# Side-chain requirements for a nanobody against a Burkholderia toxin

The site on this Burkholderia toxin posed a problem of mixed chemistry. Its helices carried glutamates among aliphatic and aromatic side chains, while an adjoining strand offered backbone hydrogen bonding and a positive charge. A binder had to cover the nonpolar surface without stripping nearby charged groups of water and leaving them unpaired.

The target sequence was: MPAKVRVVRLTPLAETDLEEIWLYTFETWSIEQAERYVGELTAAFERLARGEWVGRPSRARDGYLRCLVGSHVVFFRETAHTLDVIRVLHQRMDVDRYL

The starting nanobody (VHH) sequence was: QVQLVESGGGLVQPGGSLRLSCAASGFTFSKFHMNWVRQPPGKGLEWVSGISRFIGYATYADSVEGRFTIIRDNDKKMVYLQMTSLKTEDTAVYYCAKDNGGYFGSGPDLGDLDSEGQGTQVTVSS

All structures and outcomes reported here were predicted by a structural model and, though plausible, were not verified by experiment. Residues were numbered sequentially along each chain, not by an antibody scheme.

In the starting model, binder residues R53, F54, I55 and Y57 of CDR2 lay mainly against the target's helices, while Y103 and F104 of CDR3 met the strand around target L10. Binder H33 touched target E15, and binder W47 rested on target V7. Each step was compared with the parent sequence, meaning the best design up to that point.

Step 1. Y103G removed a binder ring that lay across target R9, L10, T11 and D84. The variant came out behind in the prediction and was not kept. It could not be placed reliably on the target, so its contacts were unknown. Lost surface or added loop flexibility may have mattered in this particular background.

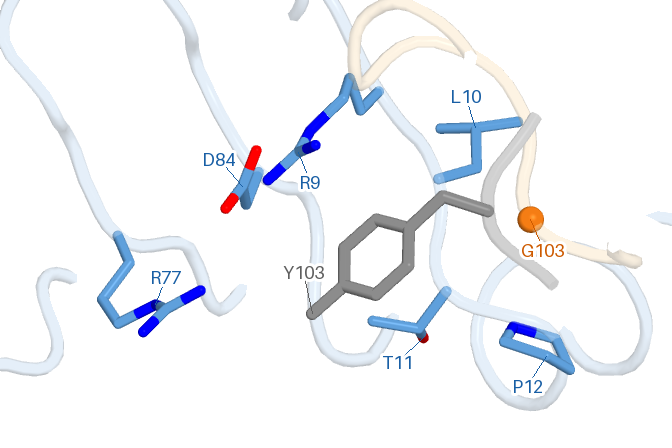
Y103G is overlaid on the parent pose near target R9, L10, T11 and D84, with the old side chain gray, the new one orange and target residues blue. Only one of the repeated predictions is pictured each time, with dashes for its possible hydrogen bonds; the text counts only contacts that most of the models share.

Step 2. R53Y put an aromatic ring in place of the binder arginine that formed a salt bridge with target E19. Computed binding went down, and R53 stayed. No dependable pose emerged, but a neutral tyrosine presumably could not replace the attraction between opposite charges.

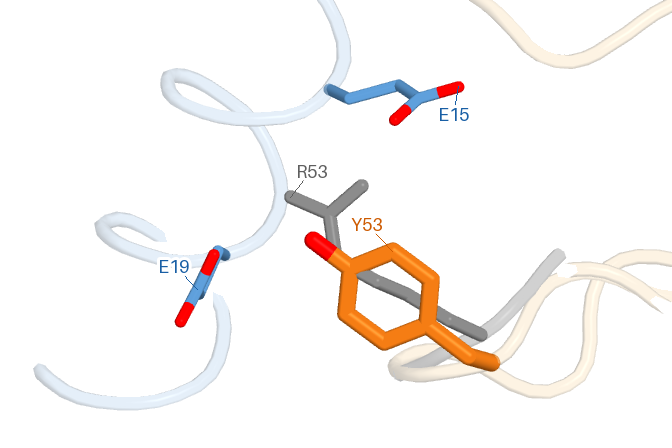
R53Y is shown beside target E15 and E19.

Step 3. Y57H altered a binder tyrosine that rested against target V8, T42 and F45 and hydrogen-bonded to E46. The variant was expected to be a weaker binder and was set aside. Its placement was uncertain. The smaller, more polar histidine may have been unable both to cover the patch and to reach the glutamate.

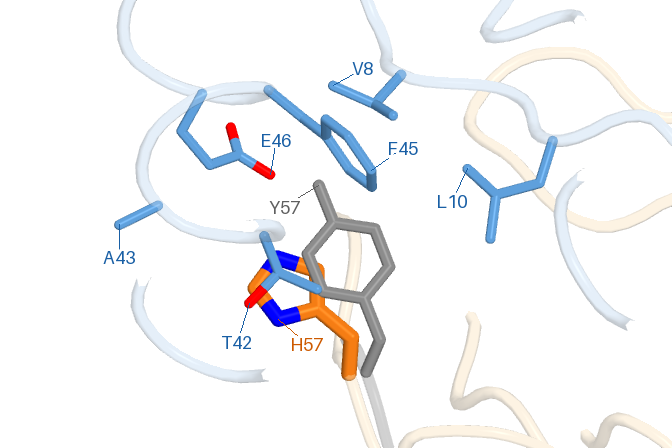
Y57H is superimposed on the parent pose among target V8, T42, F45 and E46.

Step 4. H33N, G56N and Y103G were introduced together. Binder H33 had touched target E15, G56 had lacked a steady partner, and Y103 had covered target R9 to T11 and D84. The combination was predicted to bind more weakly and was discarded. It gave no trustworthy geometry, and although Y103G had been unfavorable alone, the effects of the two asparagines could not be separated out.

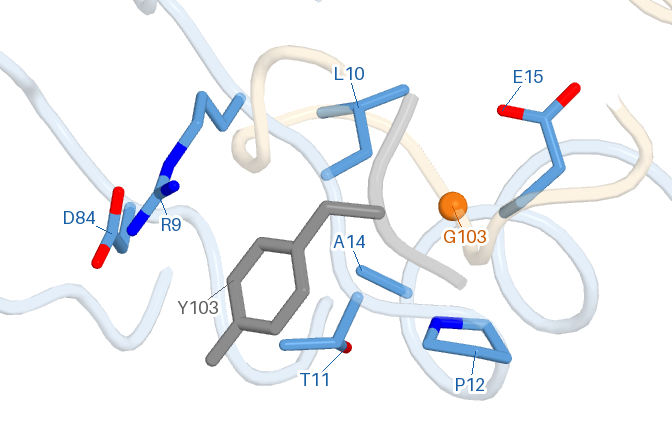
Y103G, from the combined variant, is overlaid on the parent pose near target R9, L10, T11, E15 and D84.

Step 5. I55M exchanged the binder isoleucine nestled against target L18, W22 and V38 for an unbranched side chain. The modelled interface deteriorated, so isoleucine was retained. New contacts could not be assigned. Since both residues are hydrophobic, the compact, branched shape probably mattered on this helical surface.

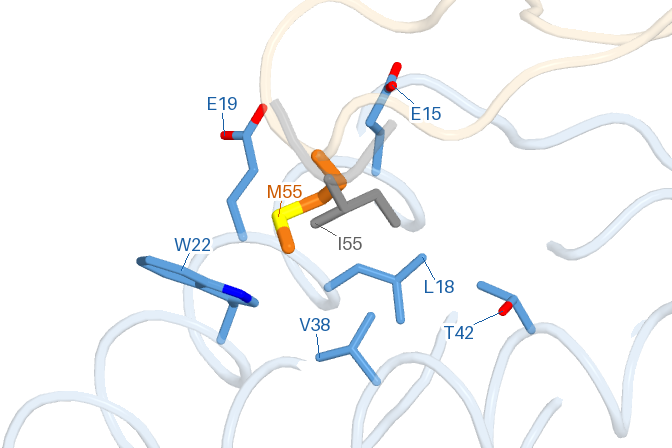
I55M appears with target L18, W22 and V38.

Step 6. F54Y added a hydroxyl to the binder ring lying on target E19, W22 and L23. The prediction put this variant behind the parent sequence, which stood. The model settled on no clear arrangement. One possible cost was a polar group held near nonpolar side chains without a good hydrogen-bond partner.

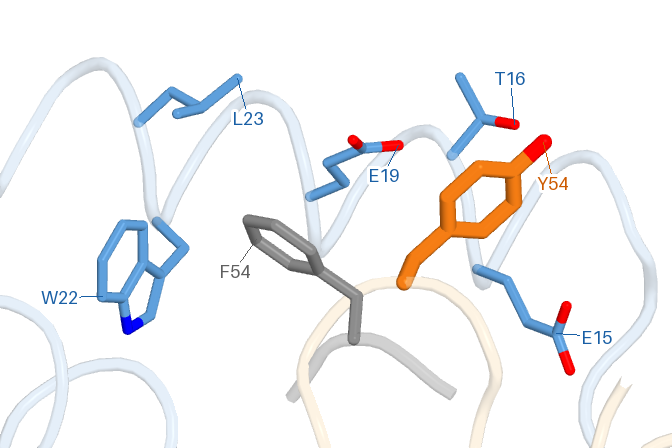
F54Y is drawn alongside target E19, W22 and L23.

Step 7. Y57L placed an aliphatic residue where the binder tyrosine had met target V8, T42, F45 and E46. Weaker binding was predicted, and the mutation was dropped. The pose was unresolved, but leucine offered neither a flat ring nor a hydroxyl, which suggested that hydrophobicity alone was insufficient here.

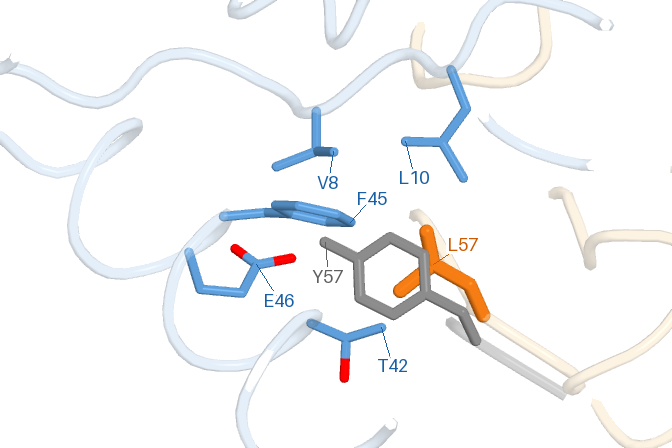
Y57L is shown among target V8, T42, F45 and E46.

Step 8. Y103L substituted leucine for the binder ring covering target R9, L10, T11 and D84. Computed binding fell, leaving the parent sequence unchanged. No reliable contacts were available to explain this, although the starting interface may have depended on the broad face of the tyrosine.

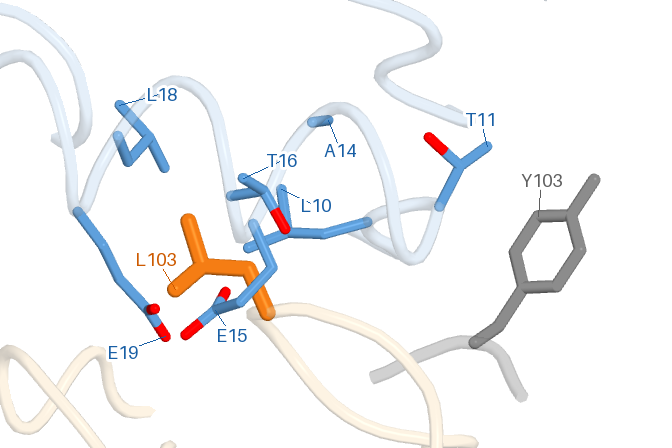
Y103L is laid onto the parent pose near target L10, T11, A14 and E15.

Step 9. Y57S replaced the binder tyrosine spanning target V8, T42, F45 and E46 with a short alcohol. This variant came out behind in the prediction and was not pursued. Its position on the target remained undefined. A hydroxyl so near the backbone was unlikely to reach E46, and the nonpolar patch would probably have been left uncovered.

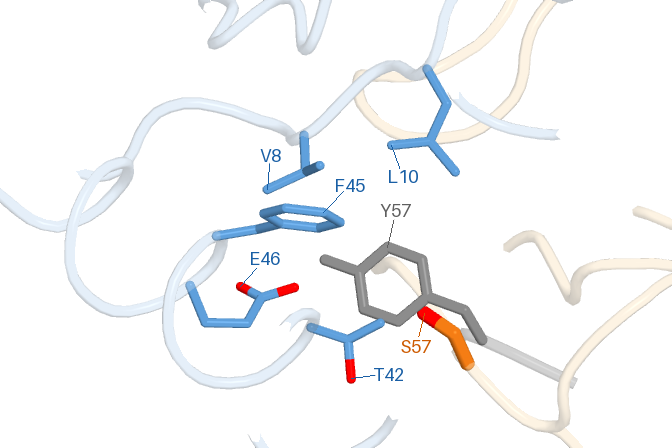
Y57S is overlaid on the parent pose beside target V8, T42, F45 and E46.

Step 10. H33N, S52A and Y103G were combined. Binder S52 had made no consistent contact, whereas H33 had leaned on target E15 and Y103 on the region around target L10. The modelled interface deteriorated, and none of the three was adopted. Without a credible pose, the result showed only that the other two mutations did not make up for Y103G in this parent sequence.

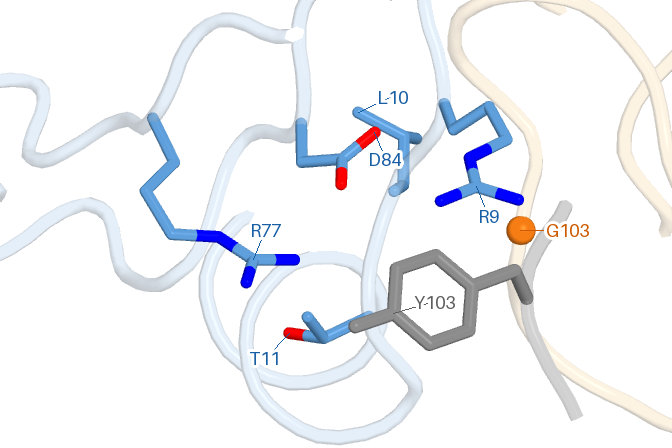
Y103G, from this triple variant, is superimposed on the parent pose near target R9, L10, T11, R77 and D84.

Step 11. Y57F deleted only the hydroxyl through which the binder tyrosine, seated on target V8, T42 and F45, bonded to E46. The product was expected to be a weaker binder, and tyrosine remained. Even this small change left the pose in doubt, implying that the hydrogen bond helped to locate the nanobody.

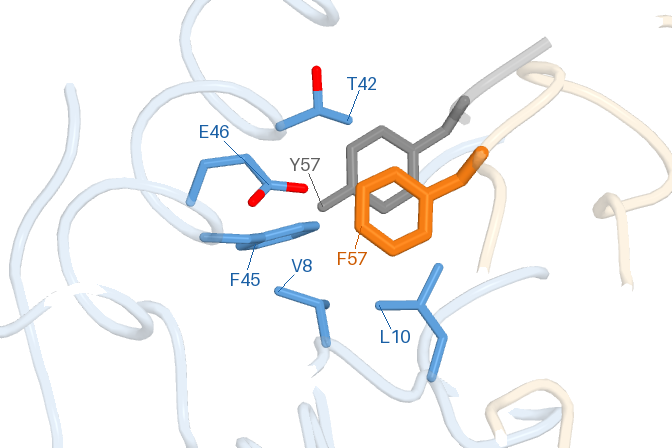
Y57F appears with target V8, T42, F45 and E46.

Step 12. G56R introduced a long, positively charged side chain at a binder glycine with no steady target contact. Computed binding went up sharply, and the variant became the parent sequence. R56 formed a salt bridge with target E35. Binder Y57 also gained packing against target E46, while binder Y103 lost its contact with target T11. Pairing with a helical glutamate probably gave CDR2 an additional anchor, and replacing glycine may also have stiffened the loop.

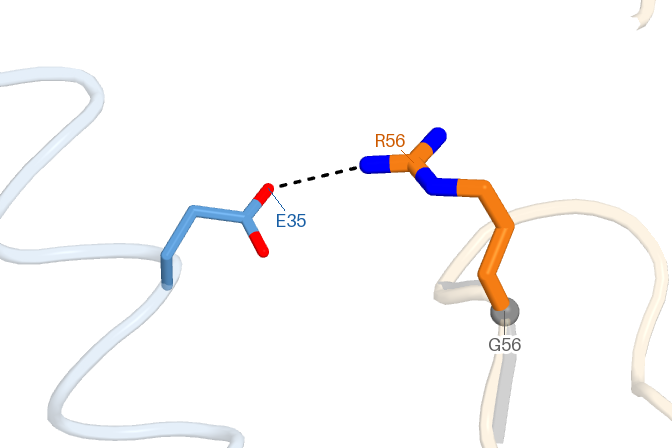
G56R is shown with target E35.

Step 13. S52M lengthened a binder serine that had no regular partner on the target. The variant was predicted to bind more tightly and was carried forward. M52 reached target L10 and E15, apparently filling space between strand and helix with a flexible, nonpolar chain. Elsewhere, binder Y103 gained packing against target L10, T11 and D84. Binder R53 lost a salt bridge that it had made to target E15 in the parent sequence, and binder F54 lost touch with target L23.

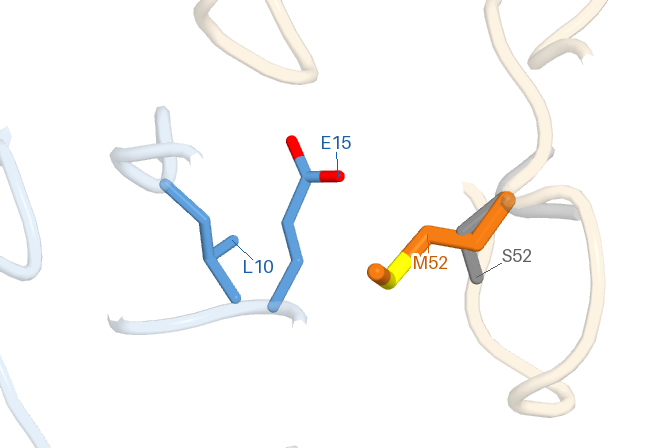
S52M is drawn beside target L10 and E15.

Step 14. Y57R put a positive charge in place of the binder tyrosine that contacted target V8, T42 and F45 and both touched and hydrogen-bonded to E46. The modelled interface deteriorated severely, and the mutation was rejected. No convincing pose remained. Although arginine could in principle pair with E46, it probably suited the adjacent nonpolar surface poorly.

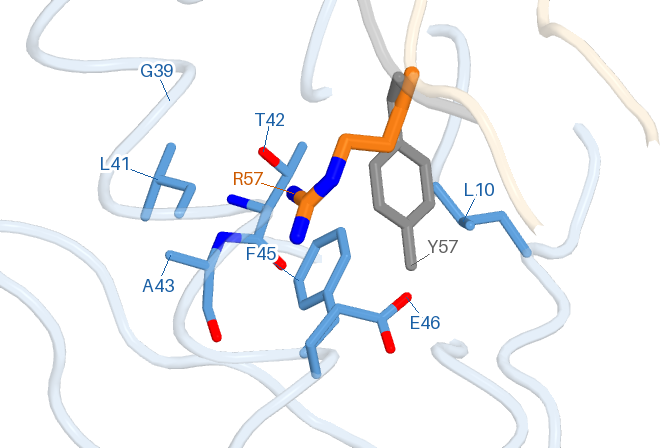
Y57R is laid onto the parent pose near target L10, T42, F45 and E46.

Step 15. H33N, F54M and Y103G were made together. By now binder H33 touched and hydrogen-bonded to target E15, F54 lay on target E19 and W22, and Y103 covered target R9 to T11 and D84. The combination came out ahead in the prediction and became the parent sequence. N33 kept the hydrogen bond, M54 contacted target L23 as well as E19 and W22, and G103 only grazed target L10, T11, P12 and E15. Binder R53 regained its salt bridge to E15. No single mutation could be credited, but the support of binder M52 and R56 may have made the ring at position 103 dispensable.

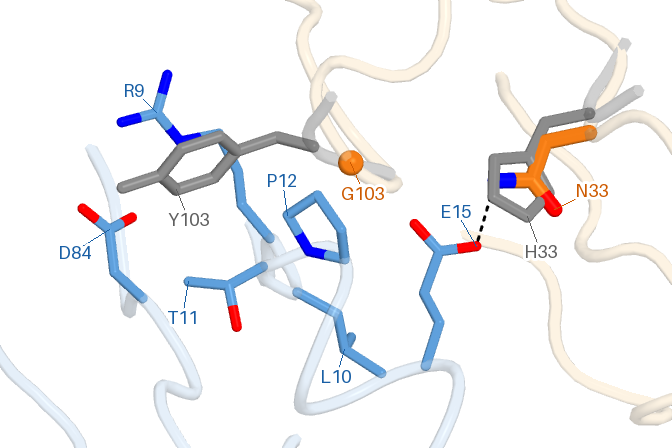
Y103G and H33N are shown with target R9, L10, T11, P12, E15 and D84.

Step 16. G103M restored a side chain where the binder glycine had only brushed target L10, T11, P12 and E15. Computed binding was essentially unchanged, so glycine stayed. M103 lay against target R9, L10, T11 and D84, much as tyrosine had. However, binder M52 lost contact with target L10, and binder F104 lost a backbone hydrogen bond to target E15. These gains and losses may have cancelled.

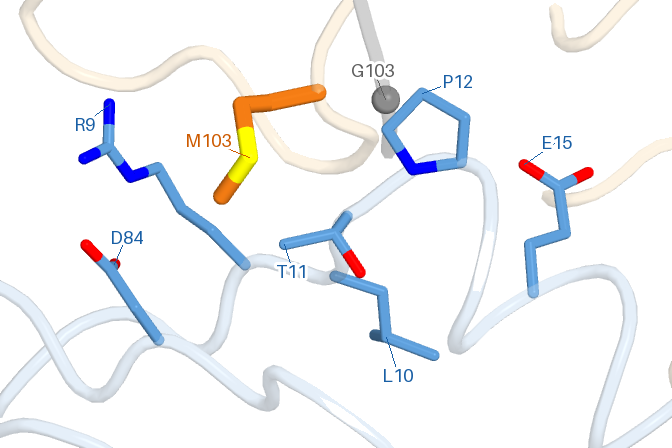
G103M appears near target R9, L10, T11, E15 and D84.

Step 17. R56S, Y57F and A58G changed consecutive binder residues. R56 had rested against target E35, Y57 had engaged target V8, T42, F45 and E46, and A58 had made no lasting contact. The variant was predicted to bind far more weakly and was not kept. F57 preserved the ring contacts but not the hydrogen bond to E46, and neither S56 nor G58 steadily touched the target. Binder W47, M54 and I55 lost contact with target V7, L23 and E19, respectively, although binder G103 gained a backbone hydrogen bond to target E15. Steps 11 and 12 suggested that losing the hydroxyl and the arginine both contributed, but their shares and that of A58G were not resolved.

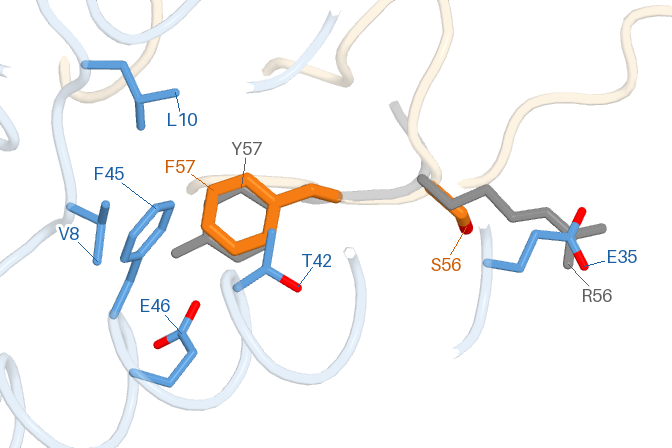
Y57F and R56S are drawn with target V8, E35, T42, F45 and E46.

The best design overall came from step 15 and carried H33N, S52M, F54M, G56R and Y103G. It was expected to be a much stronger binder than the starting nanobody, and its interface was modelled with confidence.

Its sequence was: QVQLVESGGGLVQPGGSLRLSCAASGFTFSKFNMNWVRQPPGKGLEWVSGIMRMIRYATYADSVEGRFTIIRDNDKKMVYLQMTSLKTEDTAVYYCAKDNGGGFGSGPDLGDLDSEGQGTQVTVSS

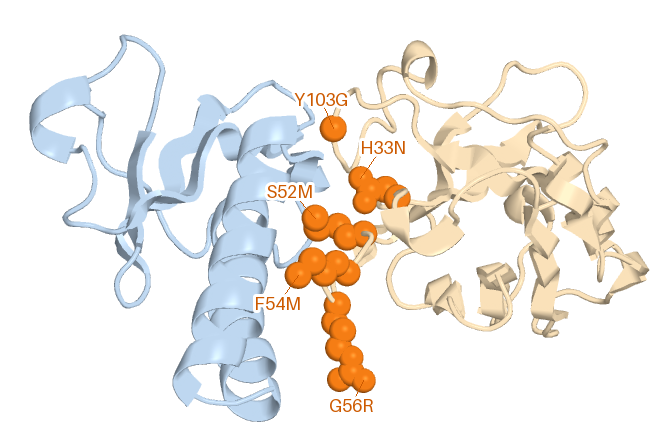
The whole final complex is shown with the target pale blue, the binder pale orange and the side chains that differ from the start as orange spheres.

Taken together, the predictions favored a CDR2 that interleaved nonpolar packing with partners for the target's glutamates. Binder position 57 called for tyrosine, with its ring on target V8, T42 and F45 and its hydroxyl bonded to E46. Arginine was preferred at position 56, beside target E35, and at 53, between target E15 and E19. Methionine suited position 52, against target L10 and E15, and branched isoleucine suited 55, against target L18, W22 and V38. Binder M54, on target W22 and L23, and N33, hydrogen-bonded to target E15, were favored only as part of a combination with G103.

Other modelled contacts were never tested by mutation. Binder F104 paired its backbone with that of target L10, binder W47 covered target V7, and binder E65 and D109 formed salt bridges with target K4 and R9, respectively. Binder D99 lay near target E15 and binder E65 near target E46, leaving possible charge repulsions unexamined.

The predictions argued against replacing binder Y57, even with phenylalanine, and against giving up either arginine, exchanging I55 for methionine or placing tyrosine at 54. Position 103 depended on context: shrinking its tyrosine was disfavored in the starting design, and glycine or methionine was accommodated only alongside the other retained mutations.